# Fitting a nanobody to an acidic, aromatic surface

How can a protein grip helices where exposed aromatic rings lie among negative charges? Rings offer nonpolar surface to cover, while nearby carboxylates are costly to bury without partners. This site on the Sphingobacteriaceae RNA polymerase sigma-70 factor poses that problem to a 124-residue nanobody. All structures and binding effects here are a structure prediction model's presumably reasonable guesses, not measurements.

Target: MTEYKLYDDQHLVQLMRSDERAFAEIYDRYWDKMLGVAYNRLGNLEEAEECVQDVLYKLWKLREDLDLVSLELRSYLARAIRNQAFNILDRRYRERVKHGNYTPTEDIYLLSPERELIIRELQQQIDDSINALPPQCQLVFKLSRQQGLSNKEIAETLNLSENTVKSHLKKANKDIQGNIKLLTTLVFFYTFL

Starting nanobody: QVQLQESGGGLVQAGGSLRLSCATSTHLRSLFAVAWFRQAPGKEREFVAVLNIMFGTTDYANSVKNRFTISRDNAKNTVYLQMNSLKPEDTAVYYCAALRRRGDTTDPSEYNNWGQGTQVTVSS

The predicted pose of the binder on its target:
Amino acid sequence: MTEYKLYDDQHLVQLMRSDERAFAEIYDRYWDKMLGVAYNRLGNLEEAEECVQDVLYKLWKLREDLDLVSLELRSYLARAIRNQAFNILDRRYRERVKHGNYTPTEDIYLLSPERELIIRELQQQIDDSINALPPQCQLVFKLSRQQGLSNKEIAETLNLSENTVKSHLKKANKDIQGNIKLLTTLVFFYTFL
Amino acid sequence: QVQLQESGGGLVQAGGSLRLSCATSTHLRSLFAVAWFRQAPGKEREFVAVLNIMFGTTDYANSVKNRFTISRDNAKNTVYLQMNSLKPEDTAVYYCAALRRRGDTTDPSEYNNWGQGTQVTVSS
């Protein structure tokens, strides 16, 4: 049994060239981090979600062509998000220039200590949202998302039915998504002045 | 918000075929998965078929394996469900749903983008 949650980024990058499960771990590890970065640049949650999905899709599609050995995965993903966000902003700019209204705005985003703090604050608010769940719902969610246990394994560990485990996961996922949207909006409002 | 519009439902005799379409408002490649669910009167919504866009794979409920085929047309941003050898038990409202991030693709509670549904009725 391969527990990719225990692998560091460098090993996952090597394995993802031939193993969908290694890529799935990268996806799960970085989705929320990238969403925060994308939202901070775009100010629109749906565009940020599309931006992250596009970056991850391209990473998977081009996995054999990319030289990721020379770059840390986190830094690569941050730059890929910046580039994709820039493409979206450039498209907005070209539409505005067609209407004669704007000069270009350079939107410089770097993976700086301040930006890492914003990402960590989004992670903390997600953790706080998890901690606000009913206790059994919280435990089920943590075992599933953070330890990678199947619904059957969770049911056995907690002495619950699989249907009860599924019900807890459905509620937890719905509540966490709502809190992510709220936090992304608030972080944007206070981070860009 | 991904908007989804189903079409192609109707009345068909047992043994017949129908093809359902699900048009999406966004490029398919920006989605993690597109799935079909169905709900018969008095029953819960159940998984039928899924196209995992990220990995290019498909999965089917056991009750429809080898009779239903899910496919896509990227140029039209449309996902199809070809339904062959239809049975009266297949009578239901069929819903298209989209998943924007990785999750359990067979669980309807994971999906937050749904079409309005299309009725399929299979008569004896």

Numbering is sequential along each chain, not by an antibody scheme. Mutations always belong to the binder, and each candidate is built from and compared with the running best, initially the starting nanobody.

## Candidate 1

What happens with p.Arg101Asp and p.Ser109Tyr?

Result: The pair is predicted to be very harmful, leaving no reliable binding pose. In CDR3, Arg101 lies against target Trp31 and forms a salt bridge with target Asp32, which aspartate would probably repel. Ser109 has no steady contact.

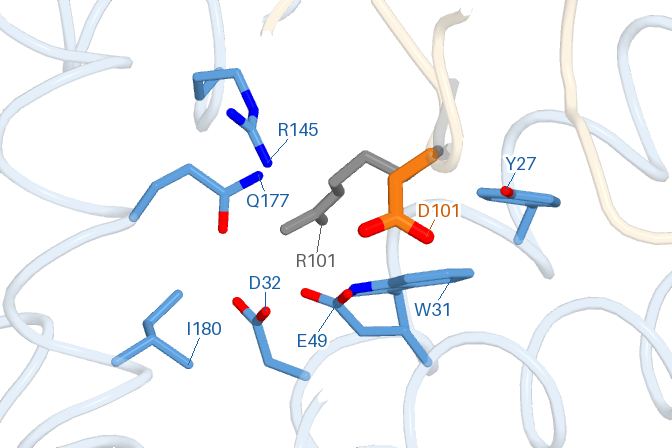
p.Arg101Asp laid onto the earlier pose near target Trp31 and Asp32, with the old side chain gray, the new orange and target residues blue. These views use one predicted model apiece and draw its polar contacts as dashes; the text goes by what most predictions agree on, which may be fewer bonds.

## Candidate 2

How do p.Thr26Arg and p.Arg29Ser in CDR1 fare?

Result: They are predicted to be helpful, giving a new running best. Position 26 trades a hydrogen bond to target Glu50 for light contact with target Glu46, Glu49 and Glu50. Position 29 still touches target Tyr57 but loses both its salt bridge to target Asp54 and its proximity to target Lys58. The positive charge may be better placed among the glutamates.

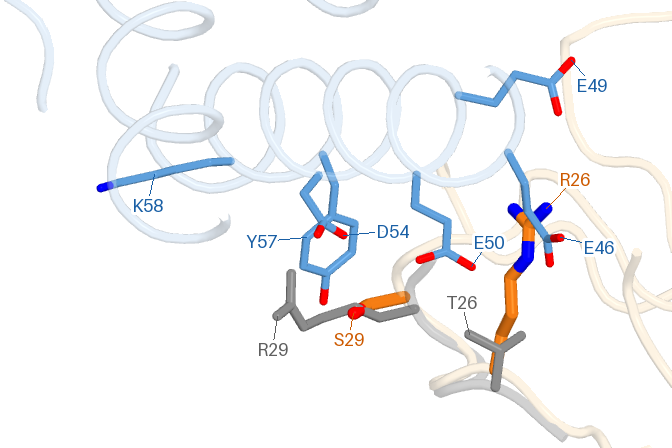
p.Arg29Ser and p.Thr26Arg with target Glu46, Glu49, Glu50, Asp54, Tyr57 and Lys58.

## Candidate 3

What follows from p.Leu31Phe and p.Arg102Thr?

Result: The prediction is very harmful, with no dependable pose. Leu31 in CDR1 makes a backbone hydrogen bond to target Gln53. Arg102 in CDR3 rests against target Ala24 and Tyr27 and pairs with target Asp28; short, neutral threonine seems a poor substitute.

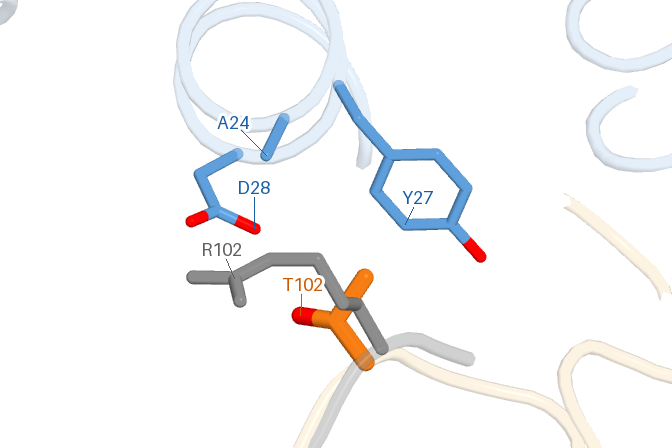
p.Arg102Thr laid onto the earlier pose, with target Ala24, Tyr27 and Asp28.

## Candidate 4

What about p.Arg26Thr, p.Thr57Asn and p.Arg102Tyr?

Result: This trio is predicted to be very harmful, and the placement becomes uncertain. Tyrosine offers a ring but cannot keep the salt bridge to target Asp28. Arg26 also leaves the target's glutamates, while Thr57 in CDR2 has no stable contact to lose.

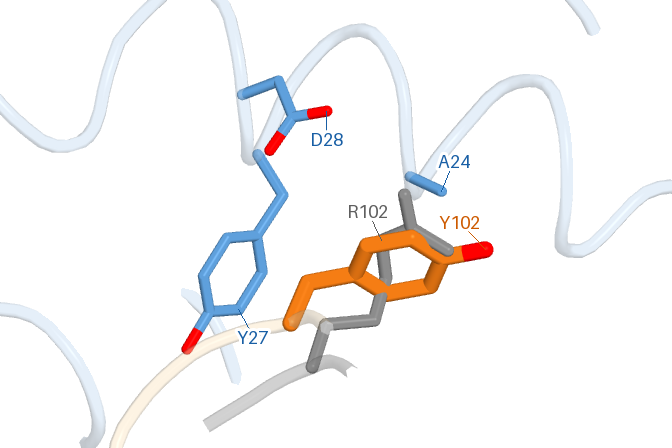
p.Arg102Tyr with target Ala24, Tyr27 and Asp28.

## Candidate 5

How does the binder respond to p.Ser29Gly, p.Ile53Arg and p.Arg101Leu?

Result: Together they are predicted to be very harmful; no convincing complex emerges. Leucine might cover target Tyr27 and Trp31 as Arg101 does, but offers target Asp32 no charge. Binder Ser29 and, more faintly, Ile53 touch target Tyr57, so those mutations could also contribute.

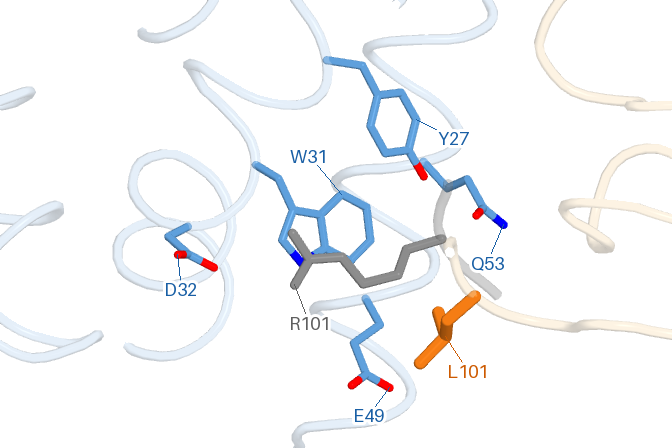
p.Arg101Leu with target Tyr27, Trp31 and Asp32.

## Candidate 6

What do p.Leu31Tyr and p.Met54Trp do?

Result: They are predicted to be very harmful, with no trustworthy pose. Flexible Met54 in CDR2 nestles against target Phe23, Tyr27, Leu56 and Tyr57, where rigid tryptophan may be too large. Tyrosine at 31 could instead disturb the backbone bond to target Gln53.

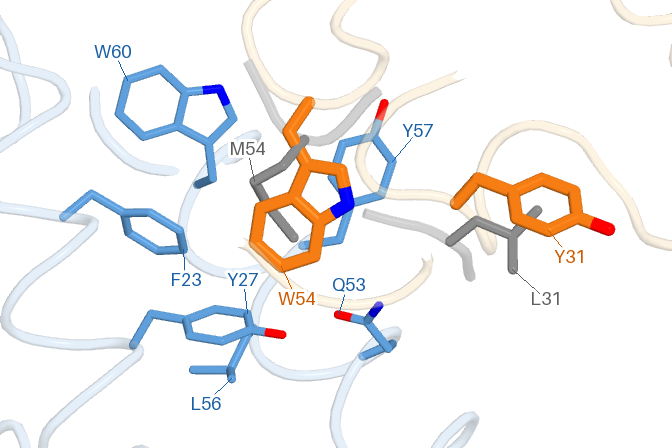
p.Met54Trp and p.Leu31Tyr with target Phe23, Tyr27, Gln53, Leu56 and Tyr57.

## Candidate 7

What is the effect of p.His27Tyr and p.Arg100Ser?

Result: The pair is predicted to be harmless but no improvement, so the running best stands. Serine loses Arg100's salt bridge to target Glu49 and only brushes the surface. Binder position 27, previously without steady contact, now grazes target Glu50 and Arg91. The bridge appears dispensable here, unless tyrosine compensates.

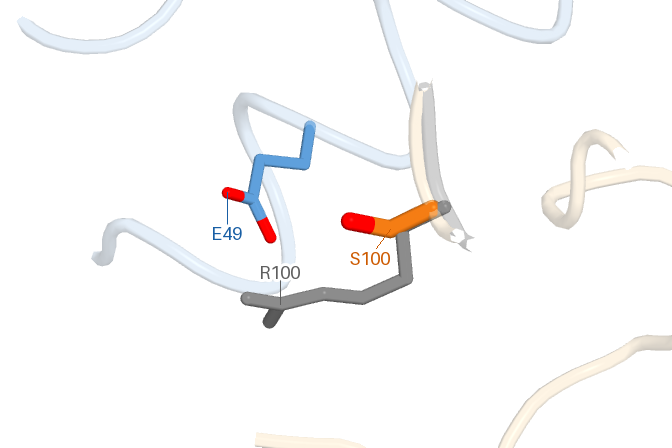
p.Arg100Ser with target Glu49.

## Candidate 8

Where do p.Arg100Asn and p.Arg101Ile lead?

Result: They are predicted to be harmful, though a pose survives. Isoleucine keeps contact with target Trp31 but loses target Tyr27 and Asp32, and asparagine gives up the bridge to target Glu49. Since position 100 just tolerated a neutral residue, losing Arg101 is the likelier cause.

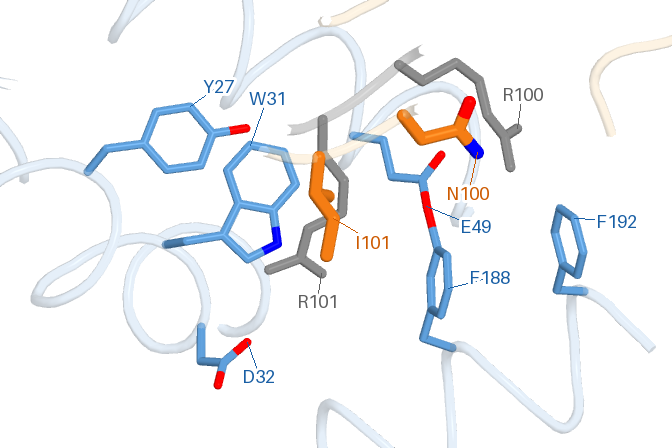
p.Arg101Ile and p.Arg100Asn with target Tyr27, Trp31, Asp32 and Glu49.

## Candidate 9

How do p.Ile53Phe and p.Arg102Gly compare?

Result: The predicted effect is very harmful, leaving the binder without a clear placement. Glycine removes the whole side chain that meets target Ala24, Tyr27 and Asp28, and may loosen CDR3. Ile53 only skims target Tyr57, though phenylalanine could crowd its own loop.

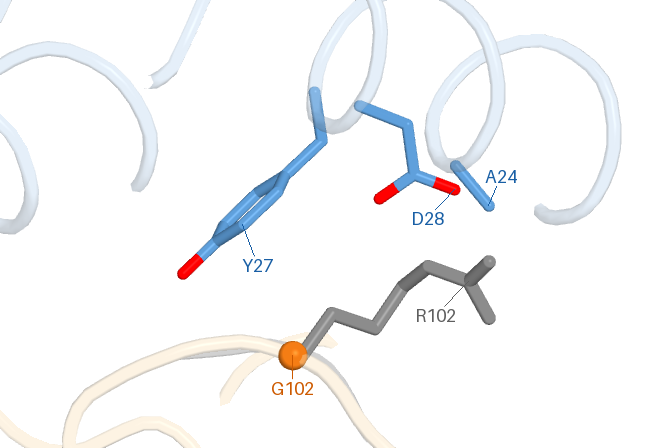
p.Arg102Gly laid onto the earlier pose, with target Ala24, Tyr27 and Asp28.

## Candidate 10

What comes of p.Arg26Thr and p.Arg102Phe?

Result: These are predicted to be very harmful, with no settled pose. Phenylalanine cannot pair with target Asp28. Thr26 is compatible with a pose in the starting nanobody, so suspicion falls mainly on position 102, where neither small nor aromatic replacements have worked.

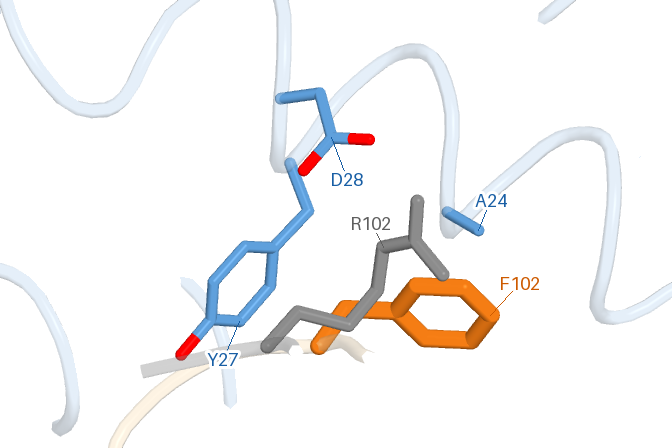
p.Arg102Phe with target Ala24, Tyr27 and Asp28.

## Candidate 11

What changes with p.Ser29Asp and p.Leu31Phe?

Result: The pair is predicted to be helpful and becomes the running best. Asp29 keeps serine's contact with target Tyr57 and adds a hydrogen bond, while Phe31 preserves the backbone bond to target Gln53. Binder Val2 and Arg100 also engage target Glu46, although Arg101 loses target Tyr27. The added polar contacts may explain the gain. Tolerance of Phe31 here further implicates p.Arg102Thr in candidate 3.

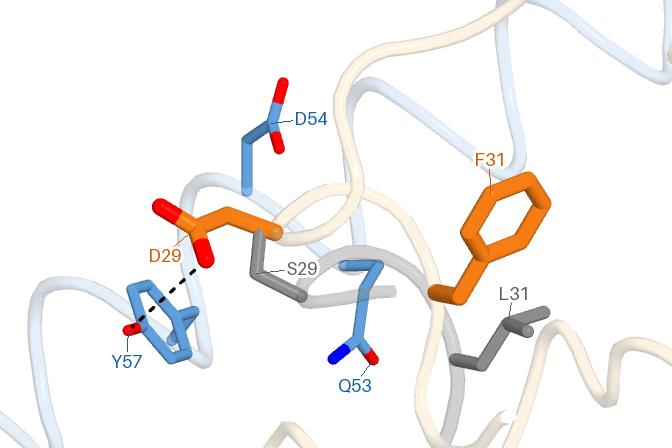
p.Ser29Asp and p.Leu31Phe with target Gln53, Asp54 and Tyr57.

## Candidate 12

How does the design fare with p.His27Arg, p.Asp29Ser and p.Met54Phe?

Result: All three carry forward as the running best, being predicted to be helpful together. The pose shifts. Arg27 replaces histidine's hydrogen bond to target Glu50 with a salt bridge and bonds to target Glu46 through backbone. Position 29 moves from target Tyr57 to hydrogen-bond with target Glu50, while Arg26 switches its salt bridge from target Glu50 to Glu49.

Phe54 keeps methionine's contacts with target Phe23, Tyr27, Leu56 and Tyr57, adding Gln53 and losing Trp60. Binder Val2 and Phe31 lose their backbone bonds. Better charge pairing and aromatic fit plausibly outweigh these losses, but no mutation can be credited alone.

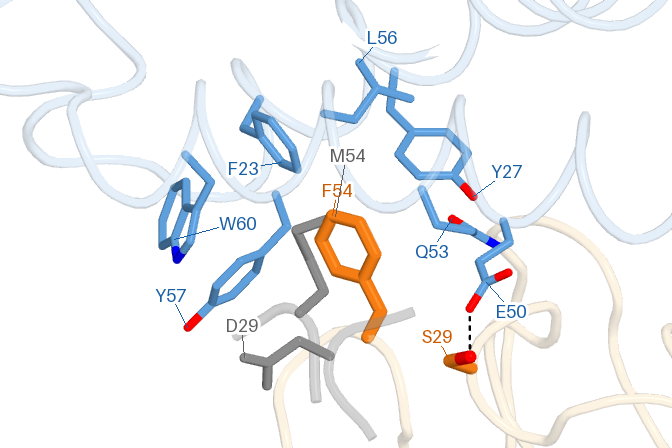
p.Met54Phe and p.Asp29Ser with target Phe23, Tyr27, Glu50, Leu56 and Tyr57.

## Candidate 13

What happens with p.Phe54Asp, p.Arg100Ser and p.Arg101Ser?

Result: The set is predicted to be very harmful, and no credible pose remains. Aspartate would put a charge into the largely nonpolar patch that Phe54 covers, and the serines forfeit salt bridges to target Glu49 and Asp32. The blame may be shared.

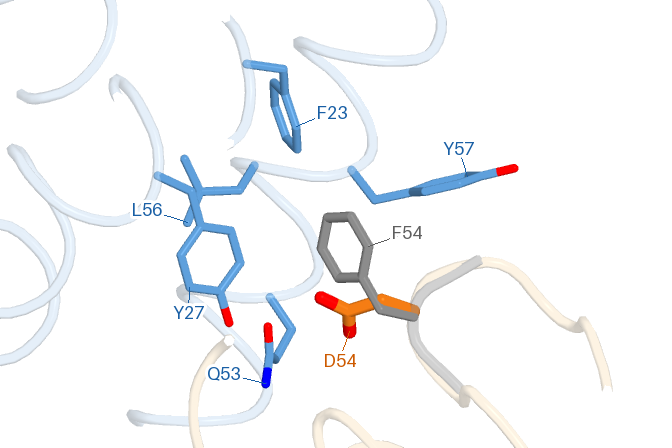
p.Phe54Asp laid onto the earlier pose, with target Phe23, Tyr27, Leu56 and Tyr57.

## Candidate 14

What about p.Phe31Ser, p.Phe32Tyr and p.Arg101Ile?

Result: The outcome is predicted to be very harmful, with the pose unresolved. Isoleucine again leaves target Asp32 without its partner, but candidate 8 kept a pose despite that, so CDR1 may contribute. Phe32 lies against target Tyr27, where an added hydroxyl might not fit; Phe31 only grazes target Gln53 but could support the loop.

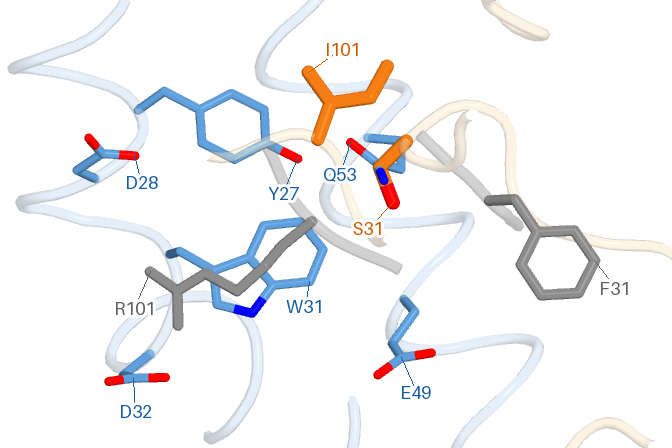
p.Arg101Ile and p.Phe31Ser laid onto the earlier pose, with target Tyr27, Trp31, Asp32 and Gln53.

## Candidate 15

What do p.Arg26Lys and p.Arg100Tyr bring?

Result: They are predicted to be very harmful, despite retaining a pose. Lys26 still touches target Glu46, and Tyr100 keeps contact with target Glu49 and the backbone bond to target Gln53. Both salt bridges to Glu49 disappear, however, and leaving that carboxylate covered but unpaired may be costly.

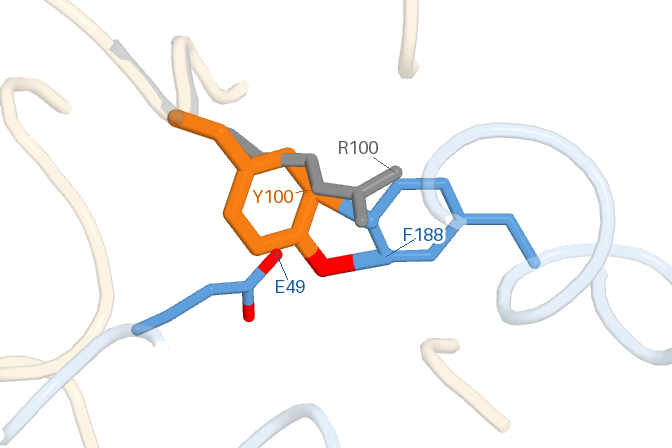
p.Arg100Tyr with target Glu49 and Phe188, the old binder laid onto the new pose.

## What this target asks of a binder

Candidate 12 is the overall best, with a confidently modelled interface and a large predicted improvement over the start. It carries p.Thr26Arg, p.His27Arg, p.Arg29Ser, p.Leu31Phe and p.Met54Phe.

Final nanobody: QVQLQESGGGLVQAGGSLRLSCATSRRLSSFFAVAWFRQAPGKEREFVAVLNIFFGTTDYANSVKNRFTISRDNAKNTVYLQMNSLKPEDTAVYYCAALRRRGDTTDPSEYNNWGQGTQVTVSS

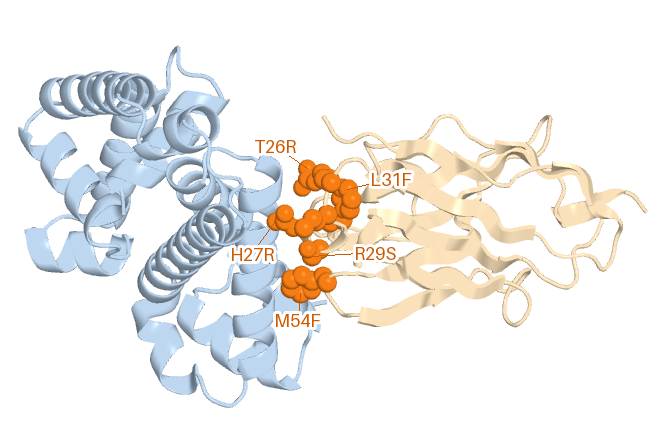
The final complex, with the target pale blue, the binder pale orange and side chains that differ from the start as orange spheres.

The predictions favor an aromatic center flanked by arginines. Binder Phe32, Phe54 and Phe55 cover the target patch formed by Phe23, Tyr27, Leu56, Tyr57 and Trp60. Binder Arg101 and Arg102 each lie along a target ring while reaching an aspartate, Asp32 and Asp28 respectively. Every candidate replacing either fares worse, although always alongside other mutations.

At the target's glutamate cluster, the predictions favor binder Arg26 and Arg27 with a small polar residue at 29. Arg100 looks more replaceable, at least in an earlier design. They disfavor tryptophan or aspartate at binder position 54, loss of the long, positive side chains at 101 and 102, and removing both partners of target Glu49 at once.